Designing a nanobody against a DprA winged helix domain

The target is a DprA winged helix domain-containing protein from unclassified Boseongicola.

Target sequence: MDALDALEIATAYLRAAAPEFTVKDFSMNTGLNLDLATVTLDALASIGALEAGVGKGWDRSYVIKNRPSQRHGSF

Starting nanobody, numbered sequentially along the chain: EVQLQESGGGLVQAGGSLRLSCAASGSIFGFIITGWYRQAPGKQREVVAVITRKGKRYYVDSVKGRFTISRDNAKNTVYLQMNSLKPEDTAVYYCNVESKDDILDFEWGKGTLVTVSS

Structure prediction before any mutation:
């Protein structure tokens, strides 16, 4: 799995995720291993989509900082 | 503006099949349909299947081997073929569209109800 595909899967997960989640939560729902999950989530934090917490490894947490603009199909 | 329309939901017996469709219309330039999600009553919305820009397909473990996501770019439509349906697949199914320029900019569809009876 390349980095672009990992990023696209990560953003798909984040659209439905709880506002705060751990690397463990993310990995269980995406199938990405610890190393790839951490690199991917840290990349999203570096662009301001997430705020990284202080935990390590599987317990490292992230908060969704700016959930993207959404248009619901309801009228 | 982009508008999404999910269709293909309904009532089906366990073991049956349904094919969901998600069509985008309106100002669709710069957008791509990327995935299917579902939400059962009282539960959190979860990702079901994703198709990446490169065509890589991802599925949640509970549907692997039973569901297939596919995309028809000429029709600007994404499909979810659901086989061997189980009562636990009962949910409202949603698709989404995202901006090709900003992966953080996306929209949900209205959803289509799938009910699987035993």
């Amino acid at each position: 799995m390349d980095a672009l595909d990992a990023l696209e899967i990560a953003t798909a997960y984040l659209r439905a995720a709880a506002p705060e989640f751990t690397v463990k939560d993310f990995s269980m729902n995406t199938g990405l291993n610890l190393d790839l999950a951490t690199v991917t989530l840290d990349a999203l934090a570096s662009i301001g989509a997430l705020e990284a917490g202080v935990g390590k490894g599987w317990d490292r947490s992230y908060v969704i900082k700016n959930r993207p603009s959404q248009r619901h199909g309801s009228f | 503006e982009v508008q999404l329309q999910e269709s293909g939901g309904g009532l089906v017996q366990a073991g049956g099949s349904l094919r969901l469709s998600c069509a985008a219309s309106g100002s669709i330039f710069g957008f791509i349909i990327t995935g299917w999600y579902r939400q059962a009553p009282g539960k959190q919305r979860e990702v079901v299947a994703v198709i990446t820009r490169k065509g890589k397909r991802y599925y949640v473990d509970s549907v692997k081997g039973r569901f297939t996501i596919s995309r028809d770019n000429a029709k600007n439509t994404v499909y979810l073929q659901m086989n061997s349906l189980k009562p636990e697949d009962t949910a409202v199914y949603y698709c989404n569209v995202e901006s090709k320029d900003d992966i953080l900019d996306f929209e949900w569809g209205k959803g289509t109800l799938v009910t699987v009876s035993s």

All structures and binding effects described here are predicted by computation rather than measured.

1. Q: The nanobody's V50, in CDR2, touches target A12, and its E107, in CDR3, forms a salt bridge with target R71. What does V50N+E107P do? A: It is predicted to destabilize the complex greatly, and no reliable binding geometry emerges. Asparagine makes a nonpolar contact polar, while proline removes a charge and constrains the backbone. Either could be responsible.

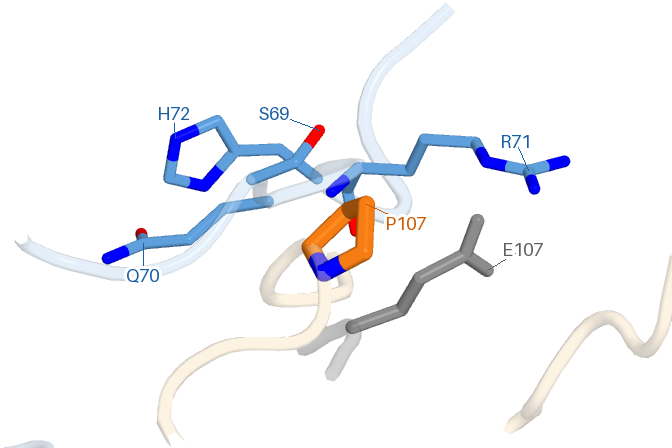
E107P overlaid on the earlier pose near target Q70 and R71, with the old side chain gray, the new one orange and target residues blue. Throughout, dashed lines are the polar contacts of just the one model drawn; the text counts only contacts that most of the models share.

2. Q: R53 in CDR2 forms a salt bridge and a backbone hydrogen bond with target E8, while L104 in CDR3 touches target A49 and P68. How does R53K+L104I fare? A: It underperforms in silico, with its placement uncertain. Charge and hydrophobicity are preserved, so side-chain shape may matter.

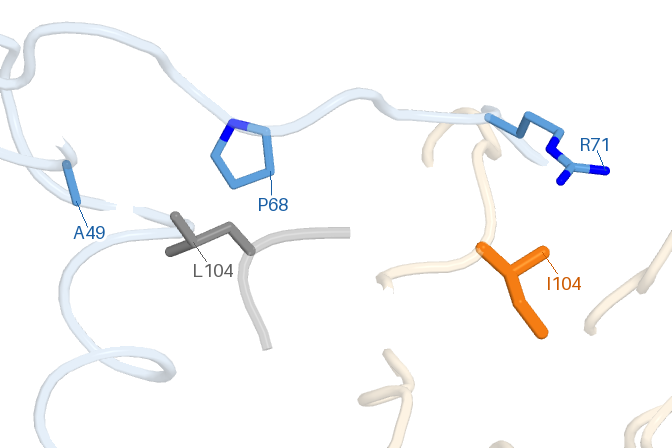
L104I overlaid on the earlier pose near target A49, P68 and R71.

3. Q: T52 in CDR2 hydrogen-bonds to target D5 and touches E8. I103 in CDR3 meets target L7 and T11, and its backbone bonds to R15. What follows from T52Y+I103Y? A: The pair underperforms badly in silico and cannot be placed reliably. One or both rings may be too bulky against this helix.

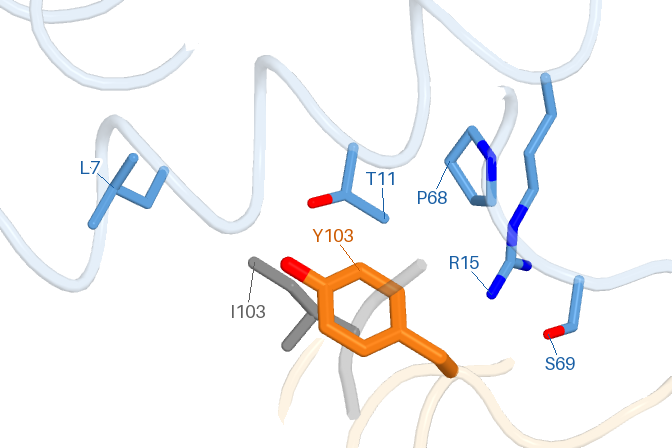
I103Y beside target L7, T11 and R15.

4. Q: K56 in CDR2 lies against target D5, and F106 in CDR3 against target R15 and P68. What about K56R+F106R? A: Strong destabilization is predicted, without a dependable pose. Putting a positive charge next to target R15 is a plausible cause.

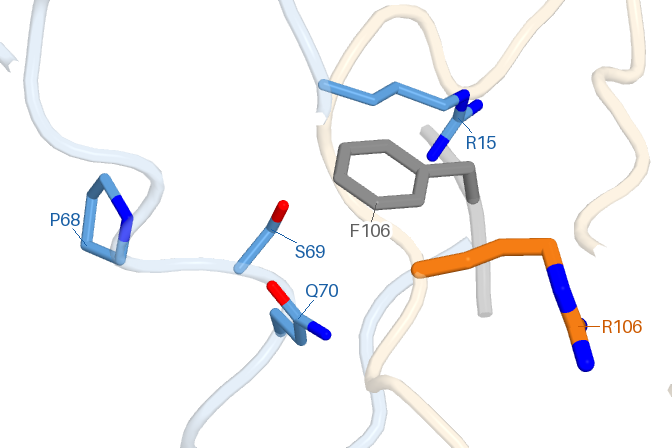
F106R beside target R15 and P68.

5. Q: With the nanobody's R53 paired to target E8 and its F106 against target R15 and P68, how does R53H+F106Y compare? A: It performs about the same in silico and is not adopted. H53 keeps the backbone bond to E8 and replaces the salt bridge with a hydrogen bond, while Y106 still touches R15. That salt bridge seems dispensable.

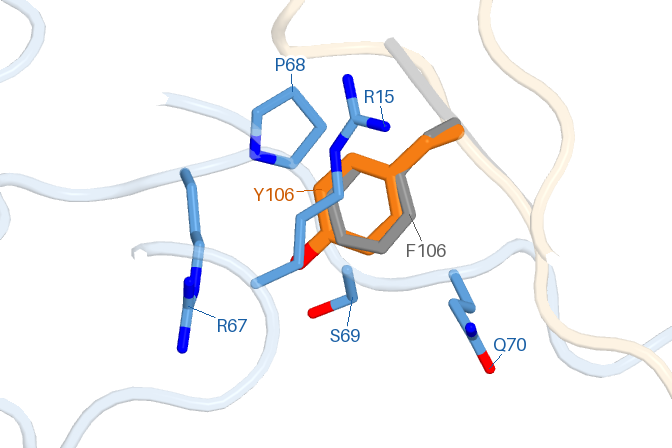
F106Y beside target R15 and P68.

6. Q: In CDR3, I103 touches target L7 and T11, and F106 touches target R15 and P68. What comes of I103T+F106I? A: The complex is predicted to be less stable, and its geometry is unresolved. Reduced hydrophobicity at 103 or the missing ring at 106 could explain this.

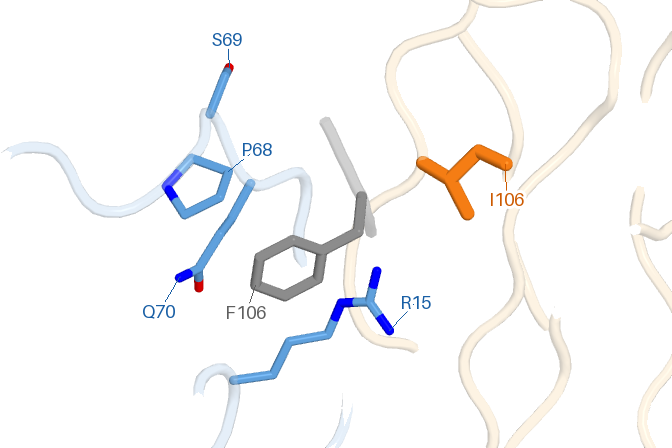
F106I overlaid on the earlier pose near target R15 and P68.

7. Q: Y58 in CDR2 touches target I9 and T30 and hydrogen-bonds to the backbone of N29. L104 in CDR3 meets target A49 and P68. What does Y58R+L104N do? A: It outperforms by a wide margin in silico and becomes the current lead. The pose shifts, with R58 lying along target M1, I9 and L32, and N104 touching P68. The nanobody's V50 and T52 gain target I9 and its V47 gains N29, although R53 loses its salt bridge. Broader packing around I9 may explain the gain, which cannot be assigned to either mutation alone.

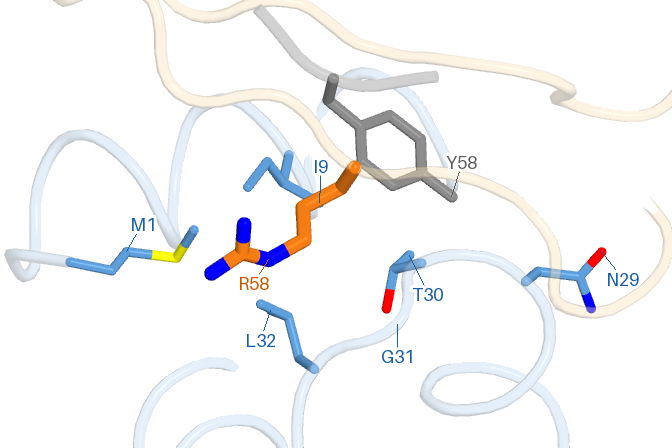
Y58R among target M1, I9, T30 and L32.

8. Q: The nanobody's R53 still touches and backbone-bonds to target E8, while its F106 now meets target R15, P68, Q70 and F75. How does R53F+F106G fare? A: It underperforms the current lead severely in silico, with no trustworthy pose. Glycine removes a broad contact surface, and phenylalanine may suit acidic E8 poorly.

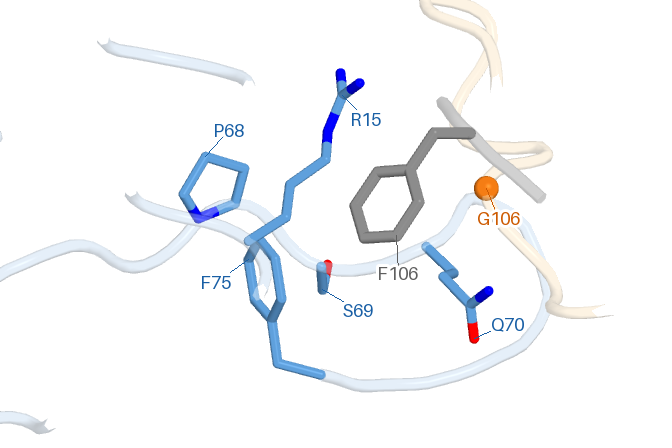
F106G overlaid on the earlier pose near target R15, P68, Q70 and F75.

9. Q: K56 in CDR2 touches target D5. I103 in CDR3 touches target T11 and backbone-bonds to R15. What is the effect of K56V+I103V? A: The pair is predicted to stabilize the complex and becomes the current lead. V56 keeps D5 and adds target M1, while V103 retains both interactions. The added nonpolar contact may help, though the mutations are not tested separately.

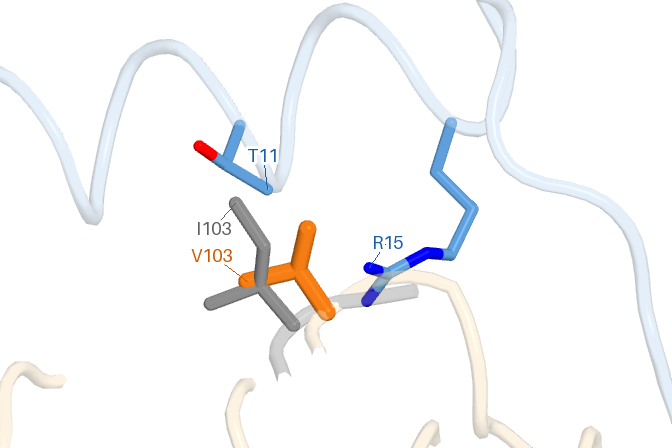
I103V beside target T11 and R15.

10. Q: In CDR3, N104 touches target P68, and F106 spans target R15, P68, S69 and Q70. What happens with N104L+F106D? A: Destabilization is predicted. In a shifted pose, L104 meets target A49, and D106 forms a salt bridge with R15 and a backbone bond to R71. The nanobody's R45, V47 and V56 lose contacts with target A16, N29 and M1, respectively. The new polar interactions apparently do not make up for the lost packing.

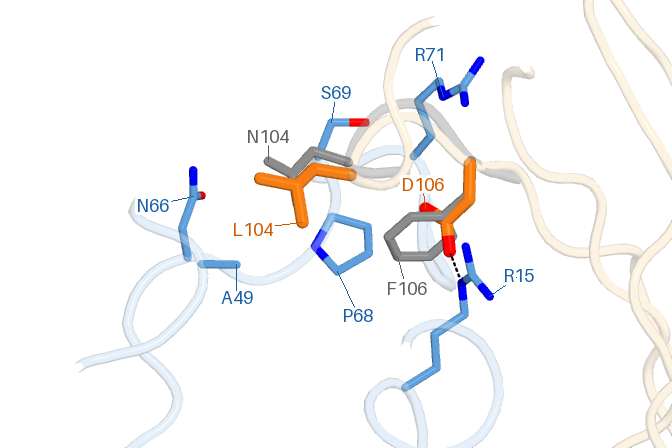
N104L+F106D near target R15, A49, P68 and R71, with the old binder overlaid on the new pose.

11. Q: K54 in CDR2 forms a salt bridge with target D2 and touches D5, while the nanobody's F106 covers target R15 and the P68 loop. What about K54S+F106D? A: This variant underperforms in silico. S54 hydrogen-bonds to D5, but D106 makes no lasting contact, and the nanobody's V103 releases target T11 and R15. Losing the charge pair or loosening CDR3 could account for it.

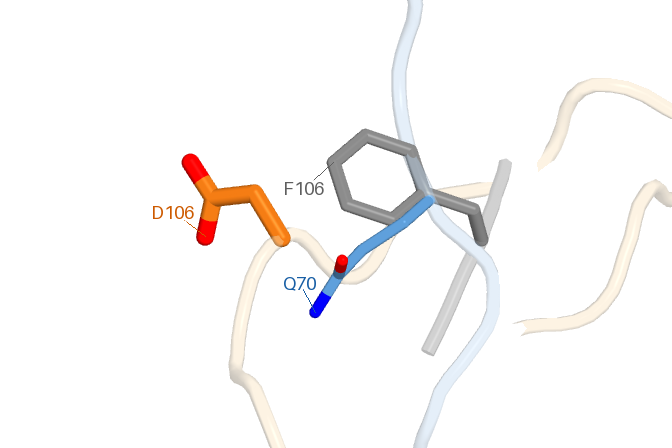
F106D near target Q70, with the old binder overlaid on the new pose.

12. Q: I33 in CDR1 has no persistent target contact, and N104 in CDR3 touches target P68. How does I33Y+N104L compare? A: It is predicted to destabilize the complex markedly. Y33 reaches target E8 and L104 moves to A49, while the nanobody's N96 gains packing against R15 and its R45 loses A16. These modest exchanges do not explain so large a drop.

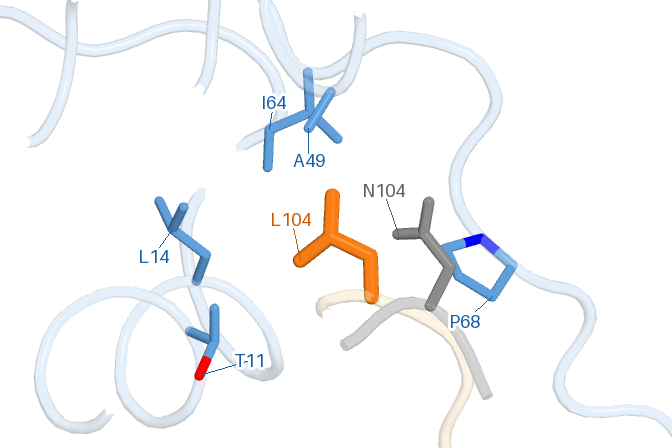
N104L near target A49 and P68, with the old binder overlaid on the new pose.

13. Q: The nanobody's I33 makes no regular contact, whereas its F106 meets target R15 and the P68 loop. What does I33Y+F106D do? A: In silico it underperforms heavily. The pose shifts, Y33 lies against target E8, T11, A12 and R15, and D106 disengages. The nanobody's R53 regains its salt bridge, but its E98 loses one with R15 and its V103 leaves T11. The tyrosine may compete with CDR3 for this helix.

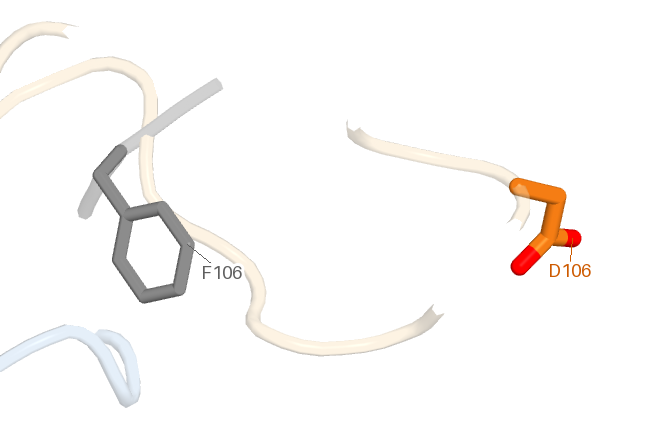
F106D with the old binder overlaid on the new pose and no target residue close enough to draw.

14. Q: Neither F31 nor I33, both in CDR1, touches the target consistently. What follows from F31I+I33Y? A: The pair is predicted to destabilize the complex. I31 stays unengaged, while Y33, in a shifted pose, touches target E8, T11, A12 and R15 and hydrogen-bonds to R15. The nanobody's V103 loses T11 and R15, and its F106 loses R15. With CDR3 unmutated, this supports the idea that Y33 can displace it.

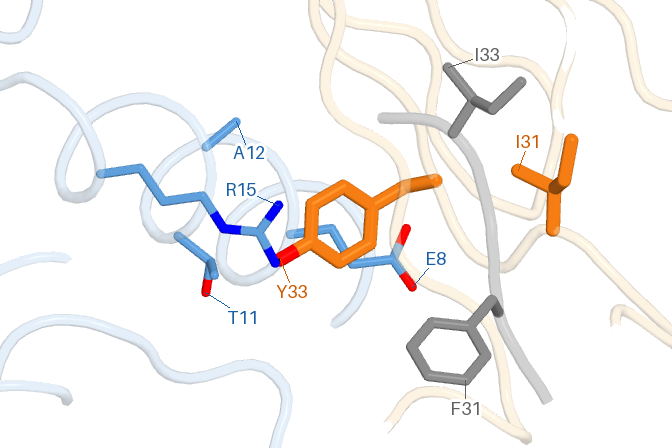
F31I+I33Y with target E8, T11, A12 and R15, the old binder overlaid on the new pose.

15. Q: R53 in CDR2 touches and backbone-bonds to target E8, and D105 in CDR3 only grazes target R71. How does R53L+D105Y fare? A: It underperforms in silico. L53 keeps both E8 interactions and Y105 lies against target R71 and H72, but the nanobody's K54 loses D5. Removing charges near oppositely charged target residues may cost more than the ring adds.

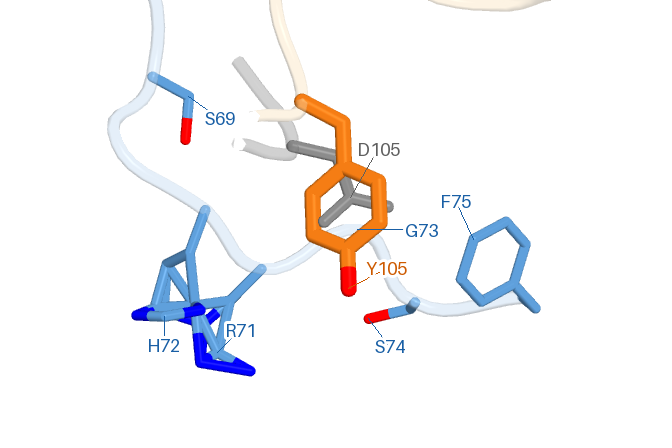
D105Y beside target R71 and H72.

16. Q: R58 in CDR2 touches target M1, I9 and L32, and F106 in CDR3 covers target R15 and the P68 loop. What comes of R58F+F106D? A: A large loss of stability is predicted. The nanobody binds in a different pose, with F58 against target I9, A12, Y13, N29 and T30, and D106 touching only Q70. The ring at 58 may favor an arrangement that suits the remaining interface poorly.

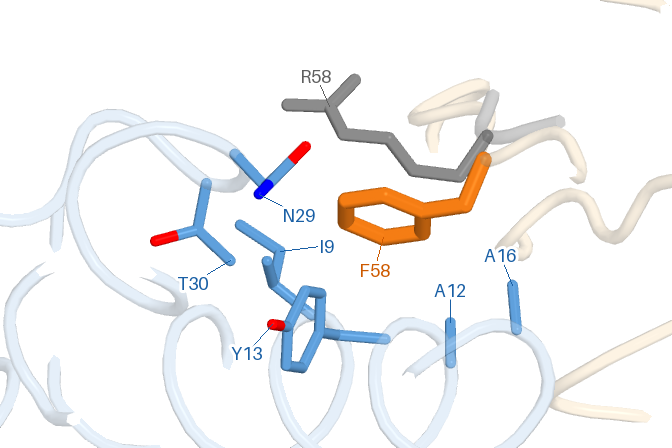
R58F among target I9, A12, Y13, N29 and T30, with the old binder overlaid on the new pose.

17. Q: T52 in CDR2 hydrogen-bonds to target D5 and touches E8 and I9, while the nanobody's F106 meets target R15 and the P68 loop. What about T52F+F106L? A: It underperforms drastically in silico, leaving the pose undetermined. Like tyrosine earlier, phenylalanine may crowd position 52, and leucine lacks the flat face of the ring at 106.

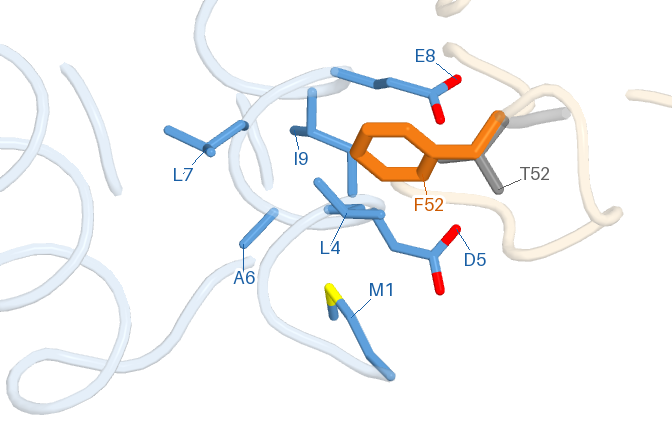
T52F overlaid on the earlier pose near target D5, E8 and I9.

18. Q: V50 in CDR2 touches target I9 and A12, and N96 in CDR3 hydrogen-bonds to target R15. What does V50T+N96Y do? A: It is predicted to destabilize the complex sharply, with no convincing placement. Threonine, like asparagine before it, brings polarity to a nonpolar patch, and tyrosine may crowd R15.

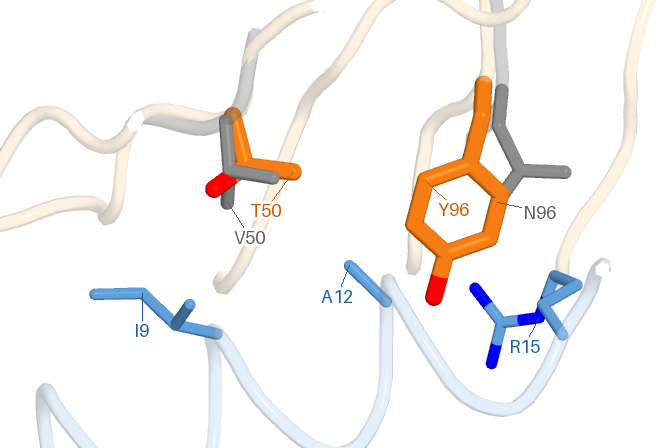
V50T+N96Y overlaid on the earlier pose near target I9, A12 and R15.

19. Q: The nanobody's R58 lies along target M1, I9 and L32, and its F106 against target R15 and the P68 loop. How does R58Y+F106E compare? A: It underperforms by far in silico and yields no reliable pose. Restoring tyrosine may undo the packing gained in trial 7, but losing the ring at 106 could also be responsible.

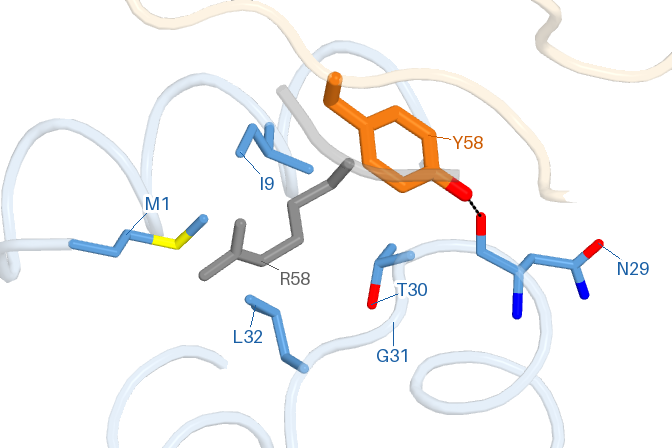
R58Y near target M1, I9, T30 and L32.

The best design carries K56V+Y58R+I103V+L104N. It greatly outperforms the starting nanobody in silico, and its predicted interface is moderately confident.

Final sequence: EVQLQESGGGLVQAGGSLRLSCAASGSIFGFIITGWYRQAPGKQREVVAVITRKGVRRYVDSVKGRFTISRDNAKNTVYLQMNSLKPEDTAVYYCNVESKDDVNDFEWGKGTLVTVSS

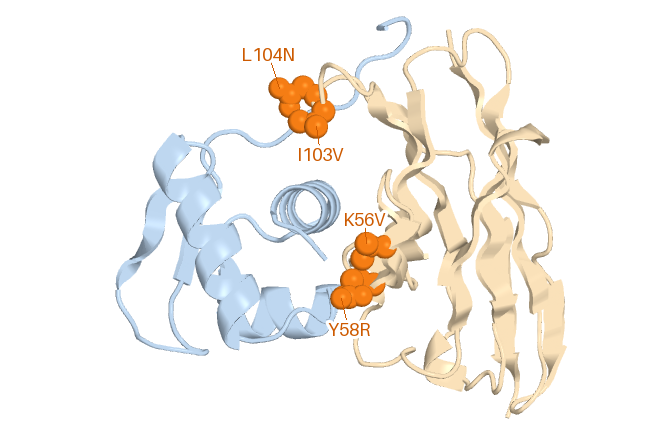
The final complex, with the target pale blue, the nanobody pale orange and side chains that differ from the start as orange spheres.

What does this target want from a binder? The predictions favor close coverage of its helix from D5 to A16. In CDR2, that means nonpolar V50 against target I9 and A12, small T52 hydrogen-bonding to D5, and positive K54 beside D2. Compact V56 and the long side chain of R58 extend the contact to target M1. At nanobody position 53, the backbone bond to target E8 persists with several side chains, and a salt bridge appears optional. Framework Y37 and R45 cover target A12 and A16 between them, while framework V47, V60 and D61 reach target M28 and N29.

Target R15 is the other focus, held by the nanobody's N96, acidic E98, the backbone of V103, and the rings of F106 and W108. The predictions favor an aromatic side chain at 106, with N104 alongside against target P68. They disfavor polar residues at 50, rings at 52 and 58, tyrosine at 33, and nonaromatic residues at 106, even when these add contacts. Because every trial pairs two mutations, each single-position preference remains an inference.